The target is a carrier domain-containing protein from bacteria of the candidate phyla, and the sequence used may be just one of its domains.

Target sequence: MQRGILKLTNDEVKELLNHFNLENHKDTPLGNKLGSIDLNLSEVEILLSEDEVETIMDEIGIPVGNITMDSLIQKLSNFMMTLRS

Starting binder, a 94-residue minibinder: SEELYRGLRQFLERNAAEARISAYYLLRQGDEEVRRLLAEILEDDELVERSVDASVARYARKSPGGSASPEAKEAFRAKVRESFANLRALARAQ

Here is the predicted structure of the unmutated complex.
Amino acid sequence: MQRGILKLTNDEVKELLNHFNLENHKDTPLGNKLGSIDLNLSEVEILLSEDEVETIMDEIGIPVGNITMDSLIQKLSNFMMTLRS
Amino acid sequence: SEELYRGLRQFLERNAAEARISAYYLLRQGDEEVRRLLAEILEDDELVERSVDASVARYARKSPGGSASPEAKEAFRAKVRESFANLRALARAQ
Repeated sequence: MQRGILKLTNDEVKELLNHFNLENHKDTPLGNKLGSIDLNLSEVEILLSEDEVETIMDEIGIPVGNITMDSLIQKLSNFMMTLRS
Repeated sequence: SEELYRGLRQFLERNAAEARISAYYLLRQGDEEVRRLLAEILEDDELVERSVDASVARYARKSPGGSASPEAKEAFRAKVRESFANLRALARAQ
């Protein structure tokens, strides 16, 4: 199973958490990692597996975008390509 | 081209969130032929309906315990439908 570190800005993390239902992922490694993020940091690093990235992609879907959401989507896509290389 | 159309269609029929995110990116930054073919594929209501159903099934299999509540499945179905509607709107705007 491939794992890597995804780097997100504070704003991108907030957008992710706006779309990610932490209650539905309670008591899972992913839910615990996302729920423990320090939102005071300007940049966040998250260790994620391919399956965890797919779960995040499921939760965010394709919303009507803003600049921050577009950046998040692009980072997730690029990160997945990196994990599969 | 016929091969490109078939490949793009098969890729979307993987019915994973990654495929829809890649389509979003290609509609915004892909070349004209790719964007046109994706727009054509996204207008296929039978493909979209099958993809929504298959995506919900995939989501349920990946959920903790290998299943998901009816409420969780319906919320996810609405999310996938919205995603396809947003992709279709993006394709039509070009």

The site spans two helical stretches of the target and the loop between them, Gly61 to Val64. Its hydrophobic residues include Met57, Ile60, Ile62, Ile73 and Leu76, bordered by acidic Glu54, Asp58, Glu59 and Asp70 and basic Arg84. The binder meets it mainly with helices 2, 4 and 5. All structures and binding changes here are a computational model's predictions, not observations.

Each round alters the current lead, initially the starting binder. Substitutions are always in the binder.

Problem: The first round combines Ile21Val in helix 2 with Asn86Asp in helix 5. What happens to predicted binding?

Solution: The pair is predicted to be harmless but no gain, so the lead stays. Ile21 rests against target Met57, Ile62 and Ile73, whereas the shorter valine reaches only Ile73. Asp86 still touches target Val64 but, lacking asparagine's amide donor, loses the hydrogen bond to the target's Ile62 backbone. New hydrogen bonds from binder Tyr24 and Tyr25 may compensate.

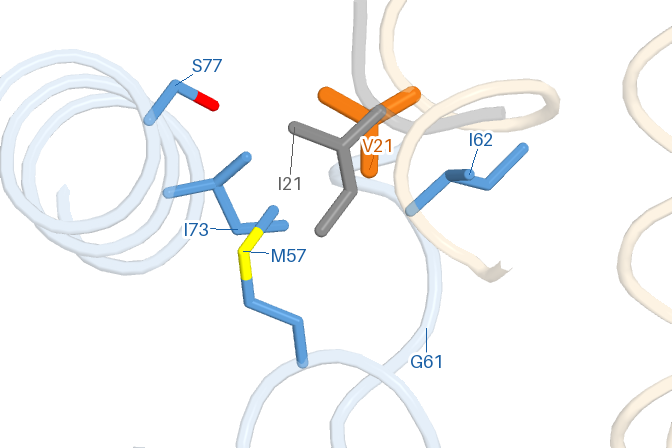
Ile21Val near target Met57, Ile62 and Ile73, with the old side chain gray, the new one orange and target residues blue. Each close-up shows one of several predicted models, with close polar atoms joined by dashes; the text goes by what most predictions agree on, which may be fewer bonds.

Problem: How does Ile21Trp fare together with Ser83Val in helix 5?

Solution: This is a poorer predicted binder and is dropped. Tryptophan adds target Ile60 and Leu76 but gives up Ile62. Val83 lies against target Gly61 and Ile62, without the hydroxyl that lets serine bond to the Ile62 backbone. Either an oversized ring or the missing bond could be responsible.

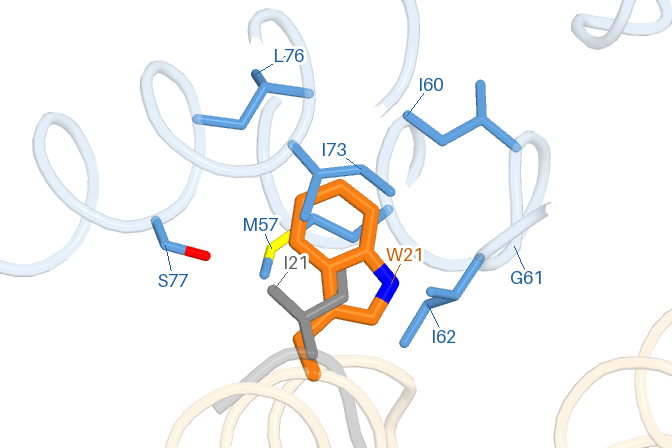
Ile21Trp among target Met57, Ile60, Ile62, Ile73 and Leu76.

Problem: What is expected from Glu18Asp in helix 2, paired with Asn86Asp?

Solution: The pair is expected to hurt, and the lead stands. Like glutamate, Asp18 forms a salt bridge with target Arg84 while sitting near the like-charged Glu54. Asp86 again loses its backbone bond. Binder Ala17 also leaves target Met57, and binder Ile21 leaves Ile73, suggesting that helix 2 sits less snugly.

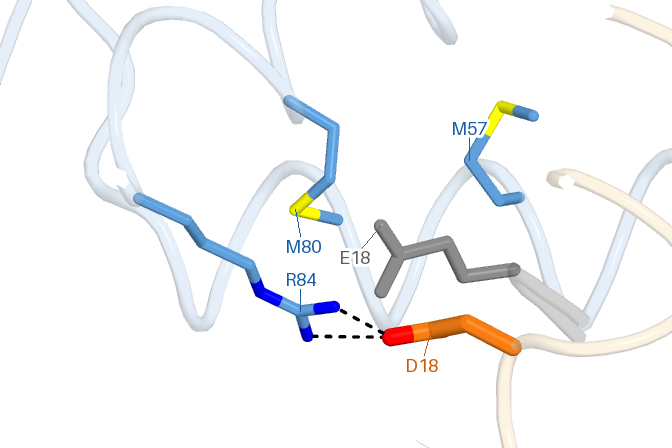
Glu18Asp beside target Met57, Met80 and Arg84.

Problem: Consider Arg58Thr in helix 4 with Phe76Tyr in helix 5. What follows?

Solution: The variant is less likely to bind, by the model, and is set aside. Tyr76 keeps phenylalanine's contact with target Asp58 and adds a hydrogen bond to it. However, short, neutral Thr58 cannot replace arginine's salt bridge to target Glu54, and binder Lys62 loses its bridge to Asp58. These losses may outweigh new bridges elsewhere.

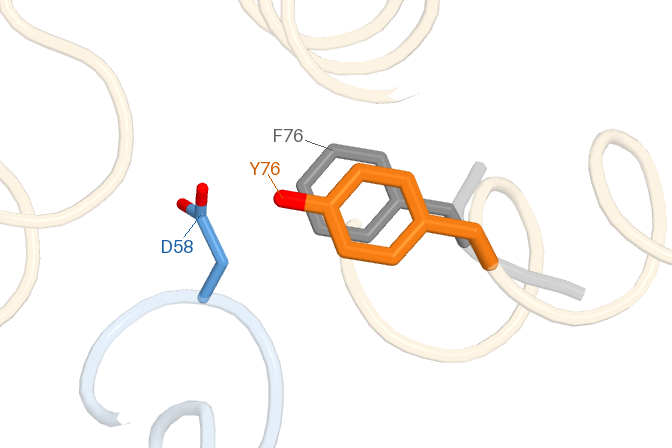
Phe76Tyr next to target Asp58.

Problem: This round makes Tyr25His in helix 2 and Phe76Ile. How does it compare?

Solution: Predicted binding is about level, leaving the lead in place. Histidine retains tyrosine's contact with target Gln74 and adds a hydrogen bond to Ser77. Ile76 gives up the ring's contact with target Asp58 and only grazes Glu59. Nearby salt bridges change partners, and gains and losses may cancel.

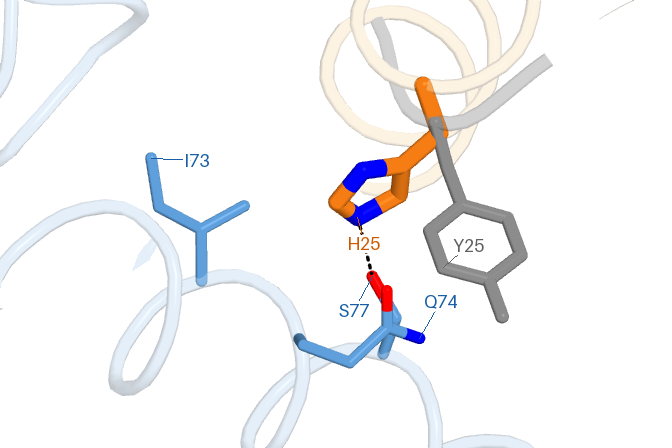
Tyr25His near target Ile73, Gln74 and Ser77.

Problem: What do Ile21Phe and Leu90Ile, the latter in helix 5, do together?

Solution: They are predicted to be helpful, and both enter the current lead. Phe21 keeps target Met57, Ile62 and Ile73 and extends to Ile60, Gly61 and Leu76, so its flat, nonpolar ring appears to fill the hydrophobic patch more fully. Position 90 has no lasting target contact before or after, making Phe21 the likelier cause, though it is not tested alone.

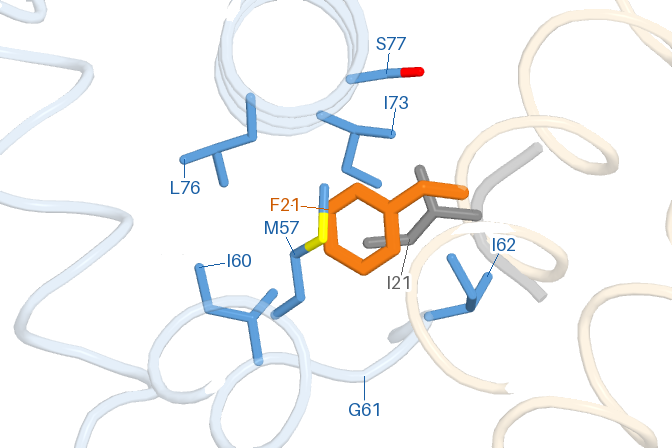
Ile21Phe among target Met57, Ile60, Gly61, Ile62, Ile73 and Leu76.

Problem: What is the effect of Tyr24Phe alone, in helix 2?

Solution: The substitution is expected to help and is carried forward. Removing the hydroxyl costs a hydrogen bond to target Asp70, but the ring still lies against target Ile62, Asp70 and Ile73 and now meets Gln74. A partly buried hydroxyl must shed water, a cost its bond may not repay here.

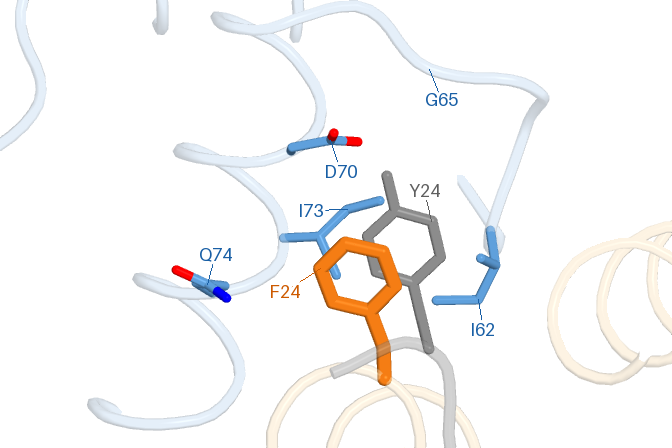
Tyr24Phe beside target Ile62, Asp70, Ile73 and Gln74.

Problem: How does the lead respond to Phe21Leu with Glu82Gln in helix 5?

Solution: It becomes a much poorer predicted binder, so neither is kept. Leucine reaches only target Met57, Ile62 and Ile73, losing Ile60, Gly61, Leu76 and the hydrogen bond from position 21's backbone to target Ser77. Glu82 merely brushes target Ile62, and Gln82 makes no stable contact, which points to the missing ring as the main cost.

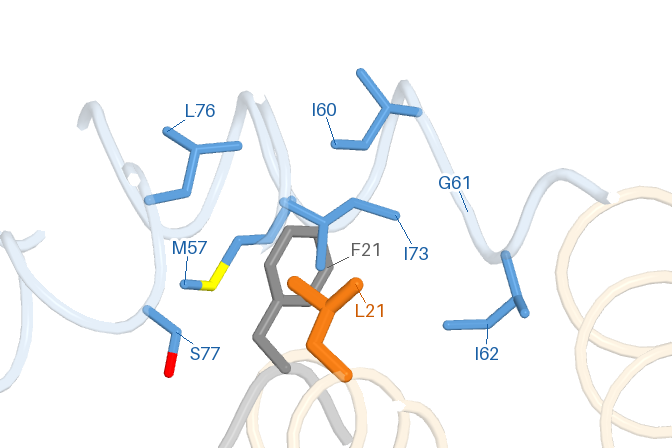
Phe21Leu among target Met57, Ile60, Ile62, Ile73, Leu76 and Ser77.

Problem: What does the model make of Glu18Thr with Tyr25Phe?

Solution: The combination is predicted to be harmful and is discarded. Threonine gives up the salt bridge to target Arg84, keeps Met80 and adds Met57. Phe25 keeps target Gln74 but exchanges Met81 for Ile73. Binder Asn86 also loses touch with target Val64. The cost cannot be assigned to one substitution.

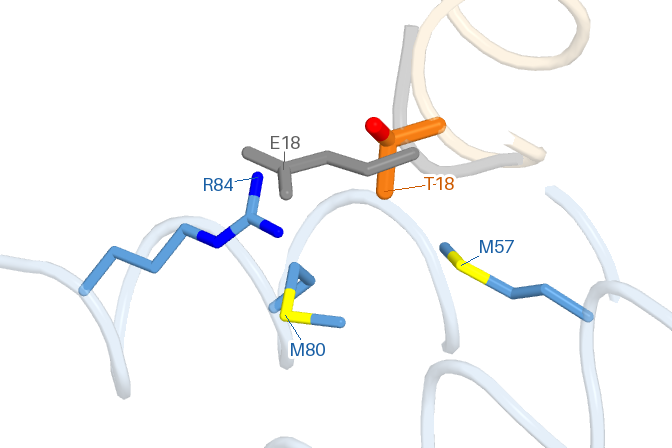
Glu18Thr near target Met57, Met80 and Arg84.

Problem: Glu18Lys and Arg20Lys put two lysines in helix 2. What results?

Solution: The design is far less likely to bind, by the model, and the lead is unchanged. Lys18 forms salt bridges with target Glu50 and Glu54, but its positive charge replaces attraction to target Arg84 with likely repulsion. Binder Lys62 also loses Glu54, perhaps through competition. Position 20 only skims target Ile62 with either side chain.

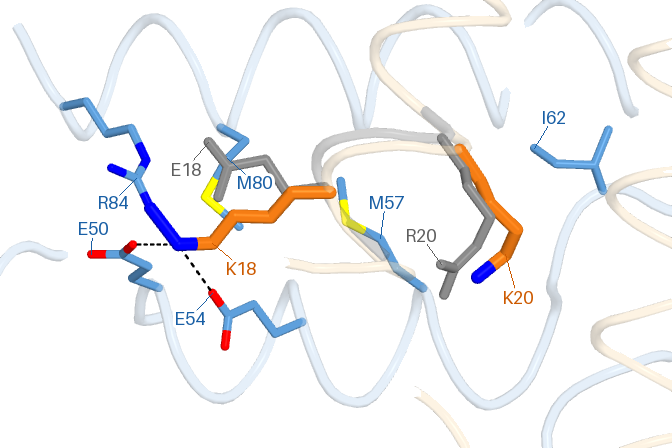
Glu18Lys and Arg20Lys with target Glu50, Glu54, Ile62 and Arg84.

Problem: Take Lys62Leu in helix 4 and Lys79His in helix 5. How do they fare?

Solution: They are predicted to be roughly neutral and are not adopted. Leu62 replaces salt bridges to target Glu54 and Asp58 with uncharged contact against Asp51 and Glu54. His79 preserves the hydrogen bond to the target's Glu59 backbone and adds one to the Asp58 backbone. Binder Arg20 now bridges to Asp58, possibly covering for the lost charge.

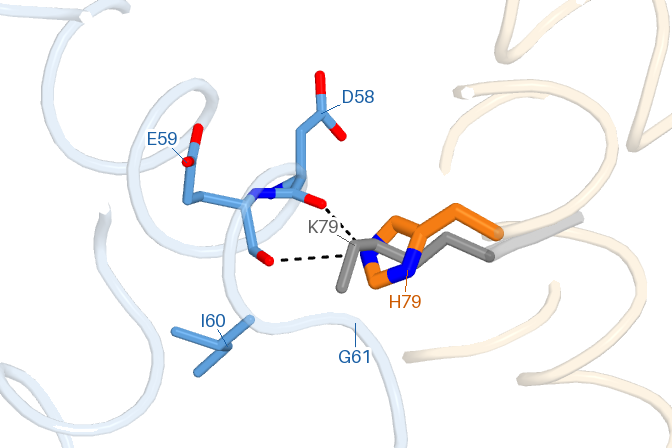
Lys79His beside target Asp58, Glu59, Ile60 and Gly61.

Problem: This round pairs Phe11Tyr in helix 1 with Glu18Thr. What is the prediction?

Solution: The result is a better predicted binder and becomes the current lead. Phe11 has no regular target contact, while Tyr11 just reaches target Arg84. Thr18 rests against Arg84, without glutamate's salt bridge or its contact with target Met80. These contacts do not explain the gain. Since Glu18Thr also appears in the unfavorable pairing with Tyr25Phe, the accompanying substitution seems to matter.

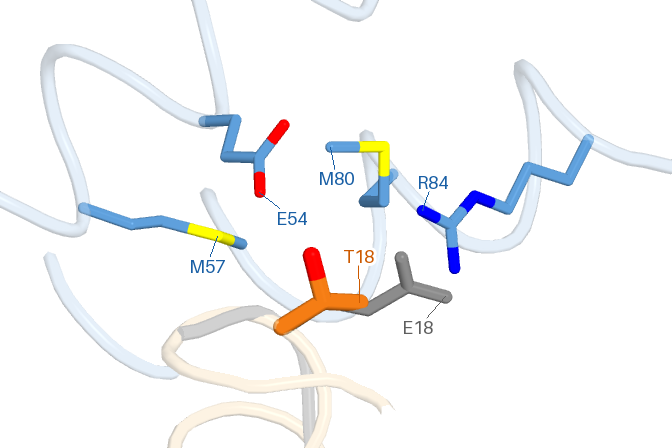
Glu18Thr with target Glu54, Met57, Met80 and Arg84.

Problem: What happens with Phe21Tyr and Glu82Arg?

Solution: The model sees little difference, so the lead holds. Tyr21 keeps target Met57 and Ile62 and adds Met80, but leaves Ile60, Gly61, Ile73, Leu76 and Ser77. It instead hydrogen-bonds to target Asp58 and the Met57 and Asp58 backbone, perhaps offsetting the lost packing. Arg82 loses glutamate's faint contact with the target loop.

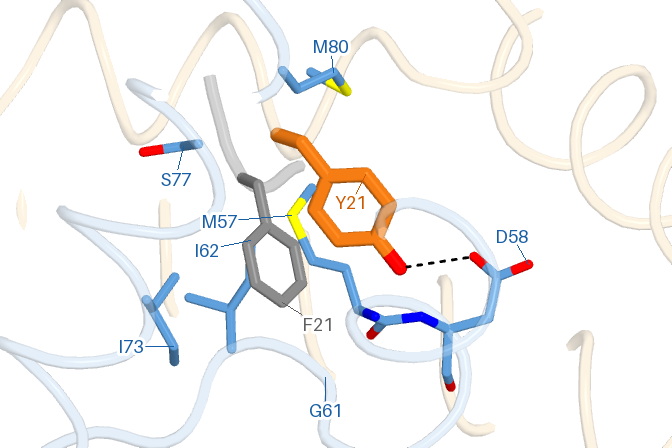
Phe21Tyr among target Met57, Asp58, Ile62, Ile73 and Met80.

Problem: How does Ala17Arg in helix 2 fare alongside Thr18Glu?

Solution: The pair is expected to hurt and is not retained. Alanine sits against target Met57, whereas arginine finds no consistent partner. Glu18 regains the bridge to target Arg84 but lies near the like-charged Glu54. Binder Phe21 loses target Ile60, Ile73 and Leu76, suggesting that the pair unsettles the hydrophobic packing.

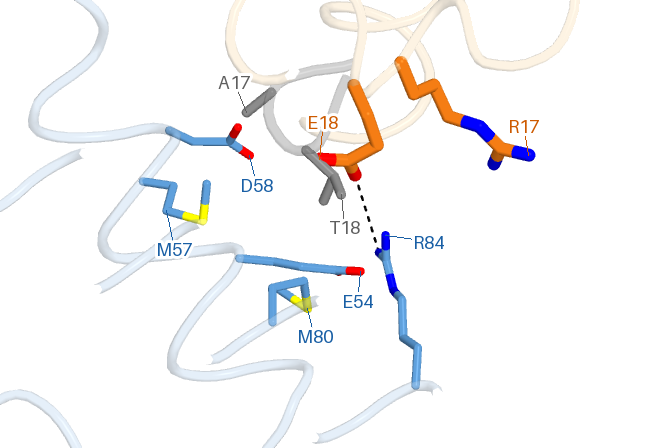
Thr18Glu and Ala17Arg near target Glu54, Met57, Asp58 and Arg84.

Problem: What comes of Tyr11Val with Asn86Leu?

Solution: They are predicted to be very harmful, and the lead stays. Val11 loses the light touch on target Arg84. Leu86 spreads over target Ile62, Pro63 and Val64 but cannot bond to the Ile62 backbone. Asp86 lacks that bond too in the neutral first round, so its loss alone may not explain the drop. Removing the ring at position 11 could also disturb the binder's own packing.

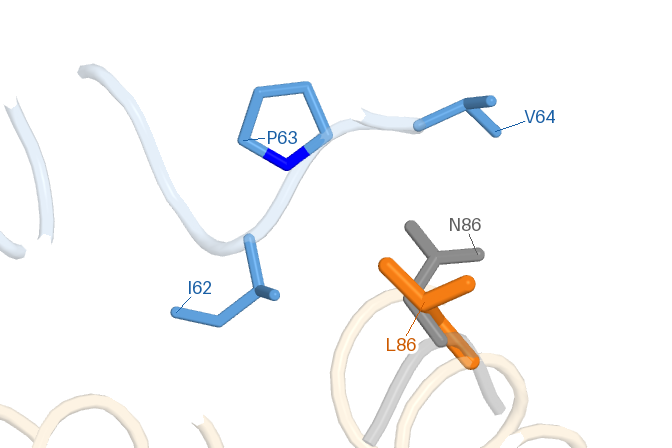
Asn86Leu against target Ile62, Pro63 and Val64.

Problem: How do Phe21Lys and Glu82Lys compare with the lead?

Solution: The variant is much less likely to bind, by the model, and is dropped. Lys21 forms a salt bridge with target Asp58 and keeps only Met57 of the ring's partners, while Lys82 loses the faint loop contact. The binder shifts on the target, consistent with a charged side chain abandoning the hydrophobic patch.

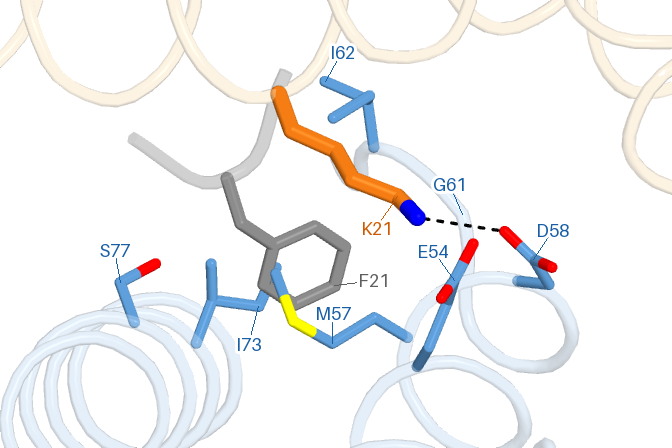
Phe21Lys with target Met57, Asp58, Ile62 and Ile73.

Problem: What is expected from Ala17Leu and Gln29Ala, both in helix 2?

Solution: They are expected to hurt greatly, and neither is kept. Leu17 adds target Glu54 and Asp58 to alanine's contact with Met57, while Ala29 loses a marginal contact with target Gln74. The contacts give no clear cause, though a bulky, nonpolar group may fit poorly beside two acids.

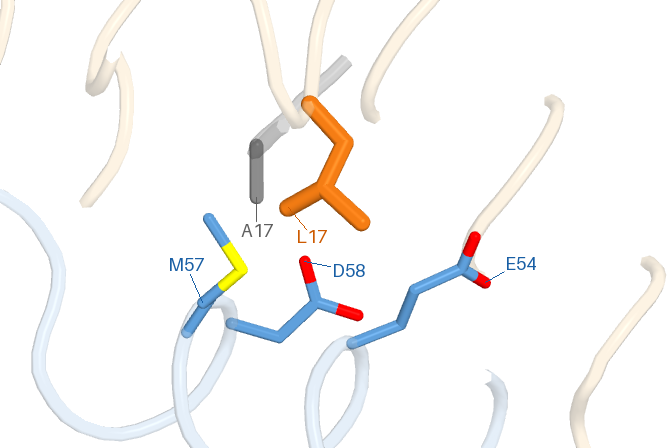
Ala17Leu beside target Glu54, Met57 and Asp58.

The best design overall carries Phe11Tyr, Glu18Thr, Ile21Phe, Tyr24Phe and Leu90Ile. It is a far better predicted binder than the start, and its interface is modelled with confidence.

Final sequence: SEELYRGLRQYLERNAATARFSAFYLLRQGDEEVRRLLAEILEDDELVERSVDASVARYARKSPGGSASPEAKEAFRAKVRESFANLRAIARAQ

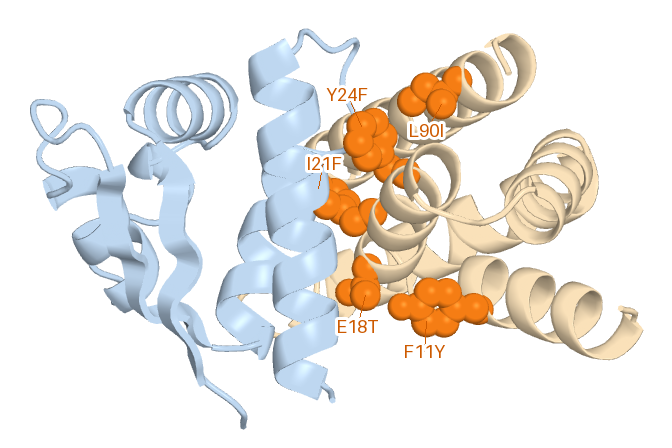
The final complex, with the target pale blue, the binder pale orange and side chains that differ from the start as orange spheres.

The predictions favor an aromatic center on binder helix 2. Phe21 covers target Met57, Ile60, Ile62, Ile73 and Leu76, with tyrosine a comparable alternative. Phenylalanine is preferred to tyrosine at binder position 24, the only preference shown by a lone substitution. Beside them, the favored binder has a small Ala17, Tyr25 against target Gln74, and Thr18 together with Tyr11 near target Arg84.

Around this center, the model favors positive partners for the target's acids: binder Arg28 for Asp70, and binder Arg58 and Lys62 for Glu54 and Asp58, although Lys62 appears replaceable. On helix 5, binder Phe76 and Leu87 supply packing, while Lys79, Ser83 and Asn86 hydrogen-bond to the target's backbone at Glu59 and Ile62.

Judging from paired substitutions, the predictions argue against leucine, lysine or tryptophan at binder position 21, bulk at 17, lysine at 18, threonine at 58, valine at 11 and nonpolar replacements at 83 and 86. Added salt bridges do not rescue predicted binding in the variants that give up much of the central hydrophobic packing.